# Designing a minibinder for a high-potential iron-sulfur protein

The target is a high-potential iron-sulfur protein from Gammaproteobacteria.

Target sequence: MSNLDRRTFFKISAGTVIGITAGGVSLSALAAEKLKLDDPLAAAMRYTHKSEVEGQICGNCNLIQGEDGQEWRPCAIFPGKLVANEGWCAAWVKKIAA

Starting binder sequence: SPMKEKALKELRDYLADLKKAKAKTKAEMIAVIKKAAANADSMSPEGLKKVRATIMGYVDDLNALIDEQEEVQDEIAALEAQ

The two are predicted to dock like this:
């Protein structure tokens, strides 16, 4: 795909925005528990506490929440659970600088 | 220069479009995952595989949008340095 075709595709994607309200992902400060490997969604997304994919960990994922440097952090796709900072799952998406 | 400022405006407008598309795609992915999480205990193995495949499609789209945003940001920075 040429650069012009790619940029046209992305402009079309932006122009079709429908005002669908996505549910909030704000997690309360409840005593959230660590995500278990046998959780059905965790297993389906191939979650692991220690990443085997070079350069990809929960700690540098676009979906990570909470403070950098913590060993266990909330994640947007596992409500009420904490993921290992050094973990990984198939929904990993890179962060964008600034 | 008027030509430089016009090019910057066009790149910045396109960047705004990319950010909007990225936000929409991320919101759709999160909605699919939240629905799957609410029903995960009752889903068949085949159903969970389909959810994963759907999520991986969103992941591919998000990574492509992020890559394009980074490219556009680099173009803007290079032009501003001229």
């Amino acid at each position: 795909m040429s650069n012009l075709d790619r940029r046209t595709f992305f402009k079309i994607s932006a122009g079709t925005v429908i005002g669908i309200t996505a549910g909030g992902v704000s997690l309360s400060a409840l005593a959230a528990e660590k995500l278990k490997l046998d959780d059905p969604l965790a297993a389906a997304m191939r979650y692991t506490h220690k990443s085997e994919v070079e350069g990809q960990i929960c700690g540098n994922c676009n979906l990570i929440q909470g403070e950098d440097g913590q060993e266990w952090r909330p994640c947007a796709i596992f409500p009420g659970k904490l993921v290992a900072n050094e973990g990984w799952c198939a929904a990993w998406v890179k962060k964008i600088a600034a | 220069s008027p030509m430089k400022e016009k090019a910057l405006k066009e790149l910045r407008d396109y960047l705004a479009d990319l950010k909007k598309a990225k936000a929409k795609t991320k919101a759709e992915m999160i909605a699919v995952i939240k629905k799957a999480a609410a029903n995960a205990d009752s889903m068949s193995p085949e159903g969970l595989k389909k959810v994963r495949a759907t999520i991986m499609g969103y992941v591919d789209d998000l990574n492509a949008l992020i890559d394009e945003q980074e490219e556009v940001q680099d173009e803007i920075a290079a032009l501003e340095a001229q």

Every structure and binding outcome described here is computed rather than measured.

## 1. R12K

Arg12, in the binder's first helix, has no lasting contact with the target. What does R12K do?

The mutant ranks about level with its parent, the best design so far, which only a better mutant displaces. Lys12 keeps the positive charge and also makes no lasting contact. Binder Lys20 loses touch with target Val17, at no apparent cost.

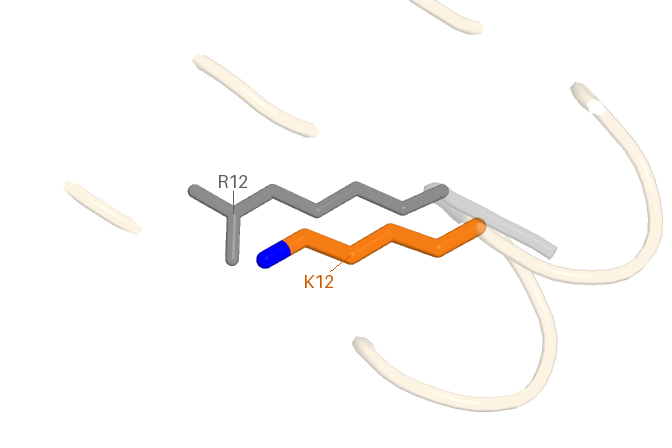
R12K, with no target residue near enough to draw; close-ups show old side chains in gray, new ones in orange and target residues in blue. Each close-up shows one of several predicted models, with close polar atoms joined by dashes; the description keeps to bonds found in a majority of the models.

## 2. L62I

Leu62, in the binder's second helix, rests against target Val93. How does L62I fare?

Predicted affinity decreases sharply, and the binder cannot be placed reliably. Isoleucine is equally hydrophobic but branches nearer the backbone, so leucine's shape probably matters.

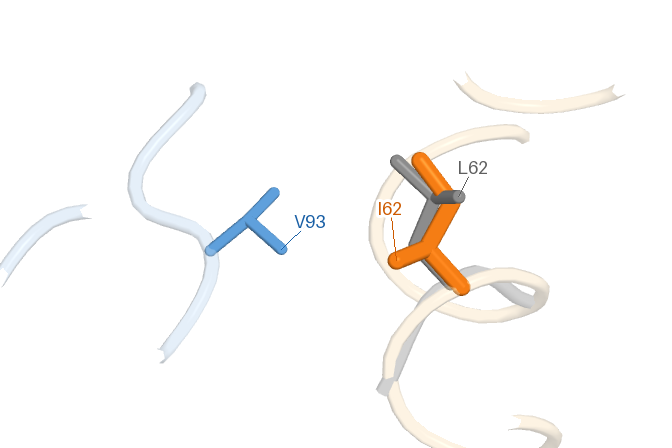
L62I beside target Val93.

## 3. I33K

Binder Ile33 lies against target Ile77. What follows from I33K?

The mutant ranks far worse, with no trustworthy binding arrangement. Lysine likely brings an unpartnered charge into a hydrophobic patch.

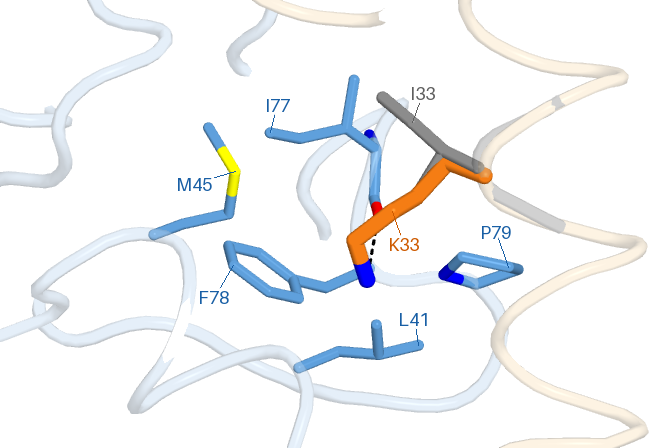
I33K among target Leu41, Met45, Ile77, Phe78 and Pro79.

## 4. I30W

Binder Ile30 touches target Ala76. How does I30W compare?

It is inferior by the score. Trp30 still meets Ala76, and binder Ile33, Ala40 and Ala64 gain contacts with target Pro79, Pro40 and Phe10, respectively. However, binder Lys26 no longer rests on target Leu63. The bulky ring may disturb the neighboring fit.

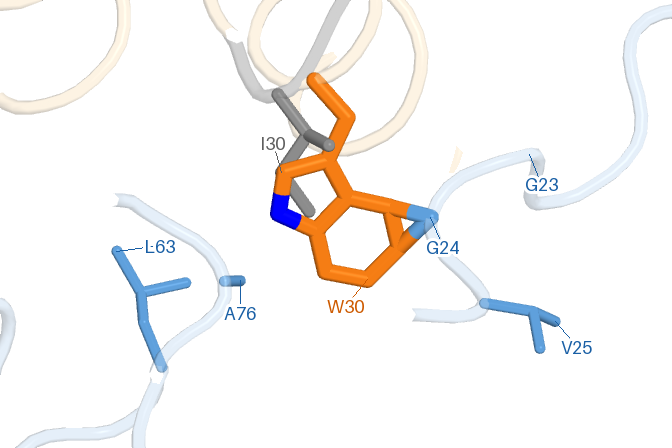
I30W with target Gly23, Gly24, Val25, Leu63 and Ala76.

## 5. D41M and N63W

Binder Asp41 grazes target Pro40, while binder Asn63 brushes target Val93 and Lys94. What happens with D41M and N63W together?

The pair is computed to be strongly unfavorable, and the complex becomes uncertain. Tryptophan may be too large here, but either replacement could be responsible.

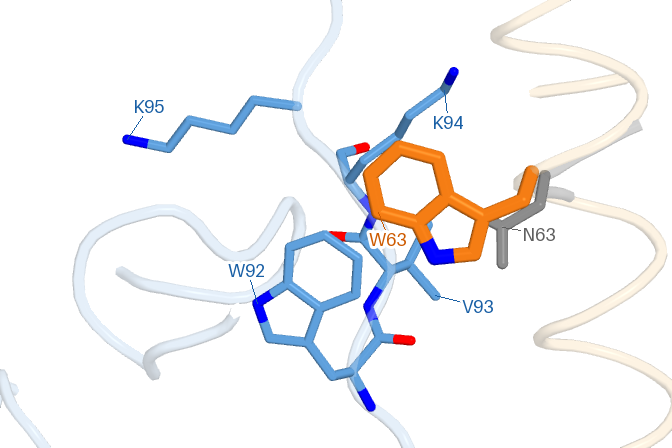
N63W laid onto the parent's pose, near target Trp92, Val93, Lys94 and Lys95.

## 6. D41A and V72K

Binder Asp41 and Val72 only skim target Pro40 and Arg7, respectively. What is the effect of D41A with V72K?

Predicted affinity is essentially unchanged, and the parent stays. Neither new residue holds a contact, suggesting that both positions are peripheral. Binder Tyr14 loses its contacts with target Arg7, Phe10 and Lys11 without an evident penalty.

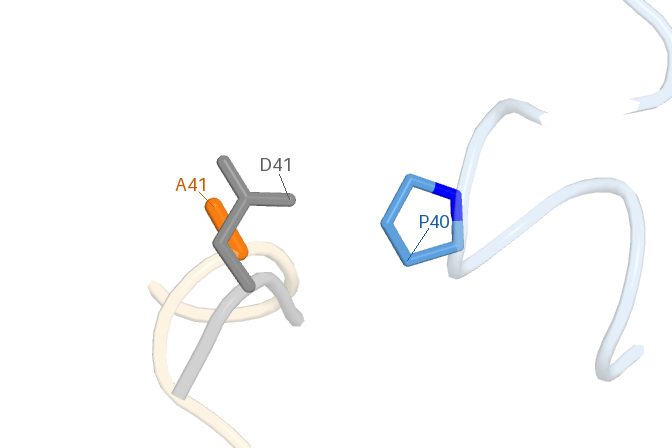
D41A beside target Pro40.

## 7. M56W and E75D

Binder Met56 lightly touches target Ala90, and binder Glu75 forms a salt bridge with target Arg7. How do M56W and E75D fare together?

The mutant is far inferior by the score, and its placement is unreliable. Tryptophan might crowd the interface, or the shorter aspartate might fall short of Arg7; the effects cannot be separated.

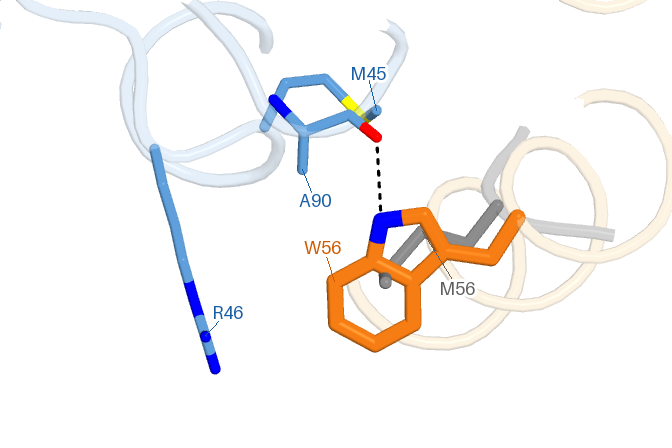
M56W near target Met45, Arg46 and Ala90.

## 8. A37S and E75Y

Binder Ala37 grazes target Leu41, while binder Glu75 pairs with target Arg7. What comes of A37S with E75Y?

Predicted affinity decreases. The binder shifts, Ser37 meets target Pro79, Tyr75 finds no lasting partner, and binder Tyr14 loses its contacts. Removing the salt bridge is a plausible cause, though the serine may contribute.

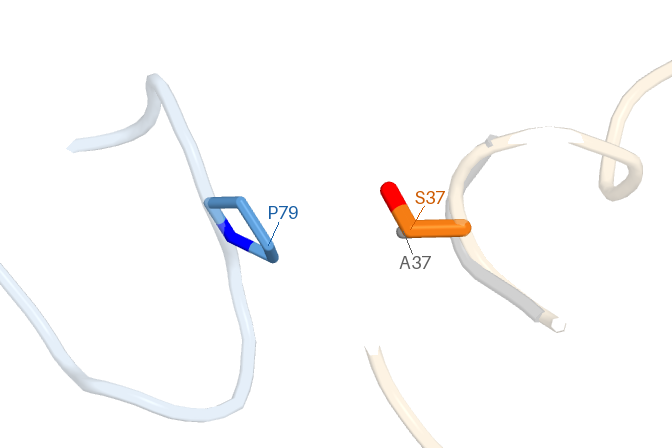
A37S near target Pro79, with the parent laid onto the new pose.

## 9. Q69N

Binder Gln69 leans on target Ile96. What does Q69N do?

It ranks much worse and yields no dependable model of the complex. Asparagine keeps the amide but is one carbon shorter, so reach may matter here.

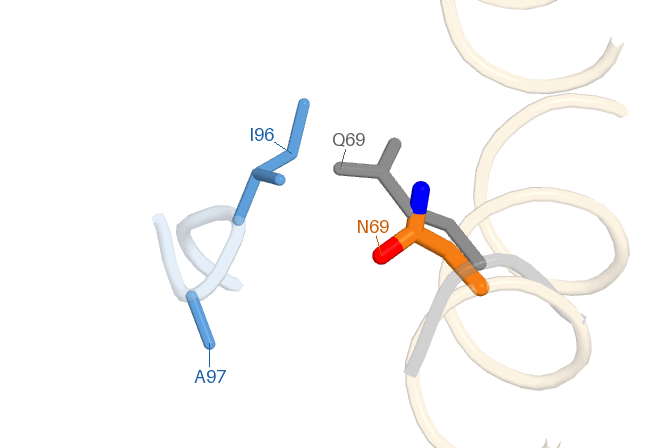
Q69N beside target Ile96 and Ala97.

## 10. L62A

Binder Leu62 contacts target Val93. How does L62A compare with the parent?

Predicted affinity decreases steeply, and the binder's position is left in doubt. Together with L62I, this suggests that the site needs both leucine's bulk and its shape.

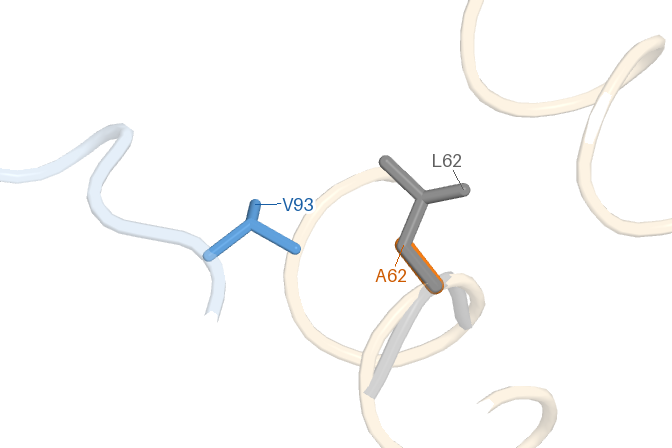
L62A next to target Val93.

## 11. R52E

Binder Arg52 lies against target Ala44 and Met45, hydrogen-bonds to the Ala44 backbone, and sits near target Arg46. What follows from R52E?

The mutant is superior by the score and becomes the parent. Glu52 keeps the Met45 contact and forms a salt bridge with Arg46. Turning repulsion into attraction probably outweighs losing the Ala44 interactions and the contact between binder Lys20 and target Val17.

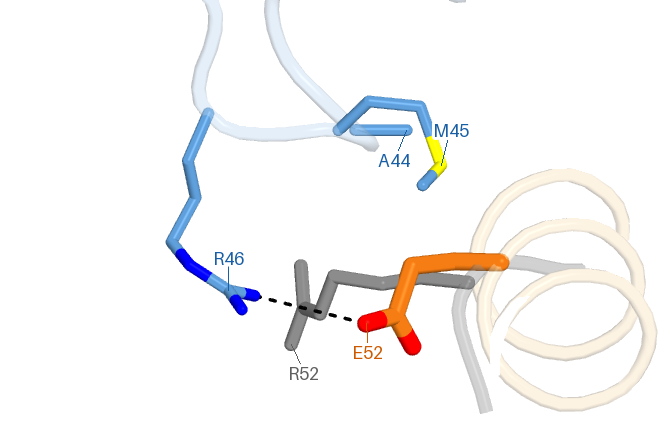
R52E with target Ala44, Met45 and Arg46.

## 12. A36L

Binder Ala36 makes only glancing contact with target Leu41. What happens with A36L?

The replacement is computed to be highly unfavorable. Leu36 gains no stable contact, while binder Ala37 and Glu52 part from target Pro79 and Met45, respectively. Binder Asn63 does gain a hydrogen bond to the backbone of target Lys94, but the larger side chain may wedge the surfaces apart.

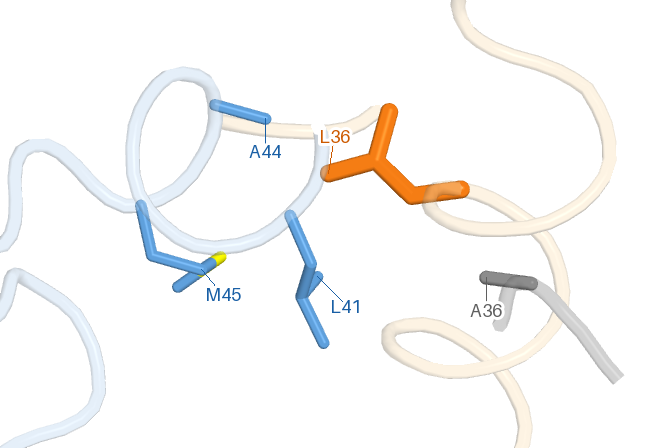
A36L near target Leu41, Ala44 and Met45.

## 13. L65M

Binder Leu65 sits against target Phe10. How does L65M fare?

It ranks worse. Met65 has no lasting target contact, although binder Asn63 again bonds to the target's Lys94 backbone. Flexible methionine probably fits the aromatic ring less snugly than leucine.

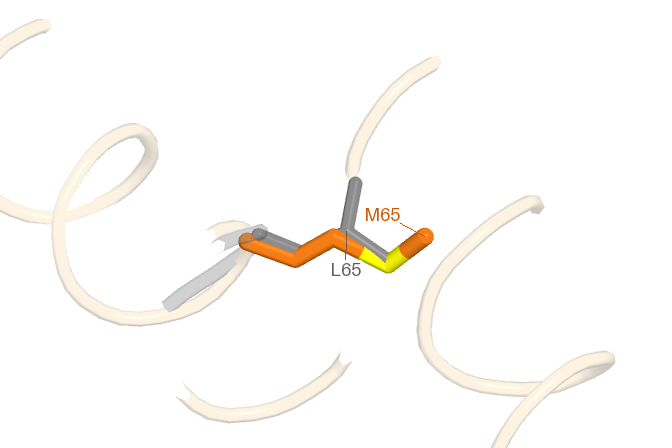
L65M with the parent laid onto the new pose and no target residue near enough to draw.

## 14. E28M and A31V

Binder Glu28 brushes target Ile18 and Ile20, while binder Ala31 has no regular partner. What do E28M and A31V do together?

The ranking hardly moves, and the parent is retained. Neither new side chain engages the target consistently, so the added hydrophobic surface seems to go unused.

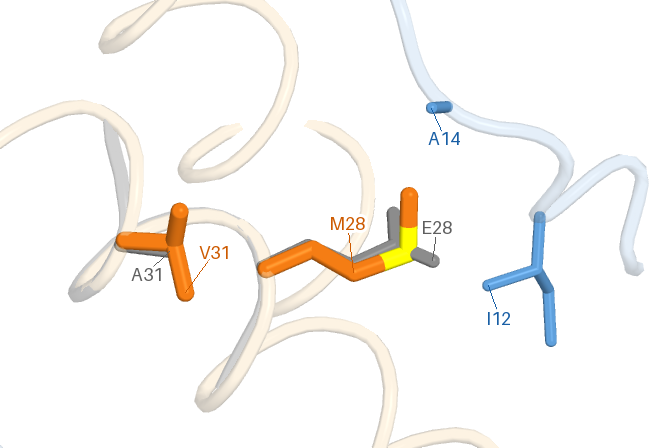
E28M and A31V with target Ile12 and Ala14, the parent laid onto the new pose.

## 15. A21M and A27S

In this parent, binder Ala21 touches target Ala14, and binder Ala27 touches target Ile20. What results from A21M with A27S?

Predicted affinity decreases. Met21 reaches target Phe10, Ser13 and Ala14, and binder Lys26 gains a hydrogen bond to the target's Asn62 backbone. Ser27, however, leaves Ile20 and only grazes target Ala22. That loss or crowding by methionine could explain the result.

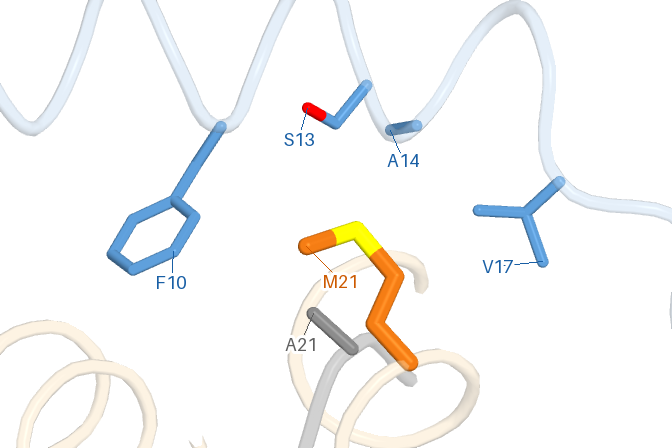
A21M among target Phe10, Ser13, Ala14 and Val17.

## 16. N63H and I66N

Binder Asn63 skims target Val93 and Lys94, while binder Ile66 rests on target Lys94 and Ile96. How do N63H and I66N fare together?

The mutant ranks better, and both replacements are carried forward. His63 lies against target Trp92 and Val93 and hydrogen-bonds to the Trp92 backbone. Asn66 keeps the Ile96 contact and bonds to the Lys94 backbone. Binder Lys26 also bonds to the target's Asn62 backbone, while binder Asp67 loses its salt bridge with Lys94.

Loops often leave backbone groups free for hydrogen bonding, which may explain why these polar side chains suit this stretch. Neither can be credited alone.

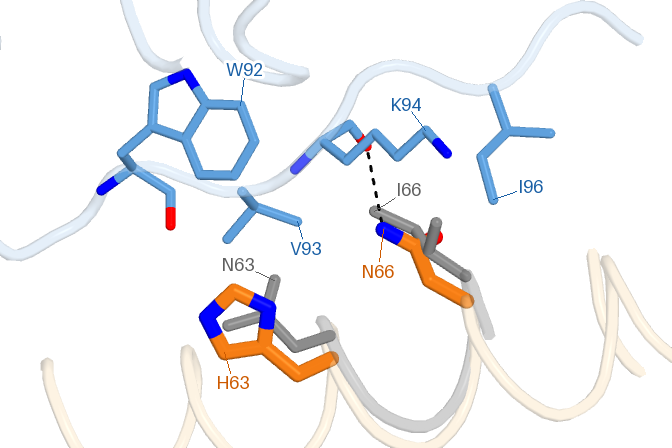
I66N and N63H with target Trp92, Val93, Lys94 and Ile96, the parent laid onto the new pose.

## 17. I33V

Binder Ile33 now contacts target Leu41 and Ile77. What is the effect of I33V?

Predicted affinity increases, making this mutant the parent. Val33 touches target Ile77 and Pro79, and binder Glu52 gains contact with target Ala44. Unlike the lysine tried earlier, valine stays hydrophobic, and its smaller size may let the surfaces settle closer.

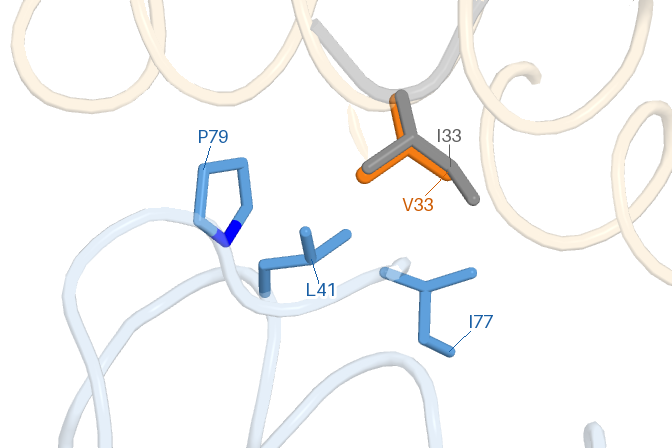
I33V with target Leu41, Ile77 and Pro79, the parent laid onto the new pose.

## 18. E68Q

Binder Glu68 lies against target Arg6 and Phe10 and forms salt bridges with target Arg6 and Arg7. What does E68Q do?

The mutant is comparable by the score, so the parent stands. Gln68 keeps no lasting contact, and binder Tyr14 loses its own. The contacts do not explain why this costs so little.

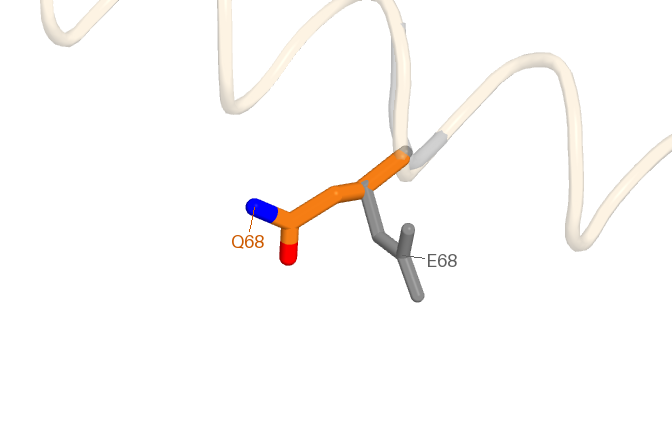
E68Q with the parent laid onto the new pose and no target residue near enough to draw.

## What the predictions favor

The best design combines I33V, R52E, N63H and I66N. It ranks far better than the starting binder, and its interface is predicted with confidence.

Final binder sequence: SPMKEKALKELRDYLADLKKAKAKTKAEMIAVVKKAAANADSMSPEGLKKVEATIMGYVDDLHALNDEQEEVQDEIAALEAQ

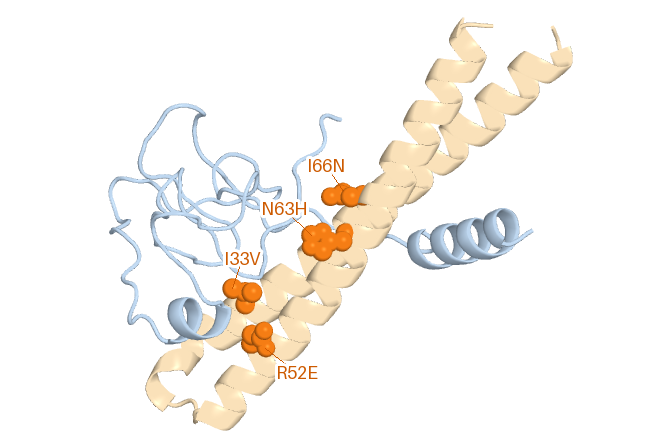
The final complex, with the target pale blue, the binder pale orange and the changed side chains as orange spheres.

The predictions favor closely fitted hydrophobic side chains on the binder: leucine at 62 against target Val93, leucine at 65 against target Phe10, isoleucine at 30 against target Ala76, and valine at 33 against target Ile77 and Pro79.

They also favor well-placed polar groups. Binder position 52 prefers an acid facing target Arg46, while His63 and Asn66, tested as a pair, bond to the target backbone at Trp92 and Lys94. Binder Gln69 is worth keeping over asparagine, although its contact with target Ile96 does not persist in the final model. Binder Glu75, facing target Arg7, may matter too, but it was never changed alone. The salt bridges of binder Glu68 appear dispensable.

The changes to avoid in the binder are a positive charge at 33 or 52, extra bulk at 30 or 36, and a different shape at 62 or 65. Even a conservative replacement can sharply lower predicted affinity, and new contacts do not guarantee a better ranking.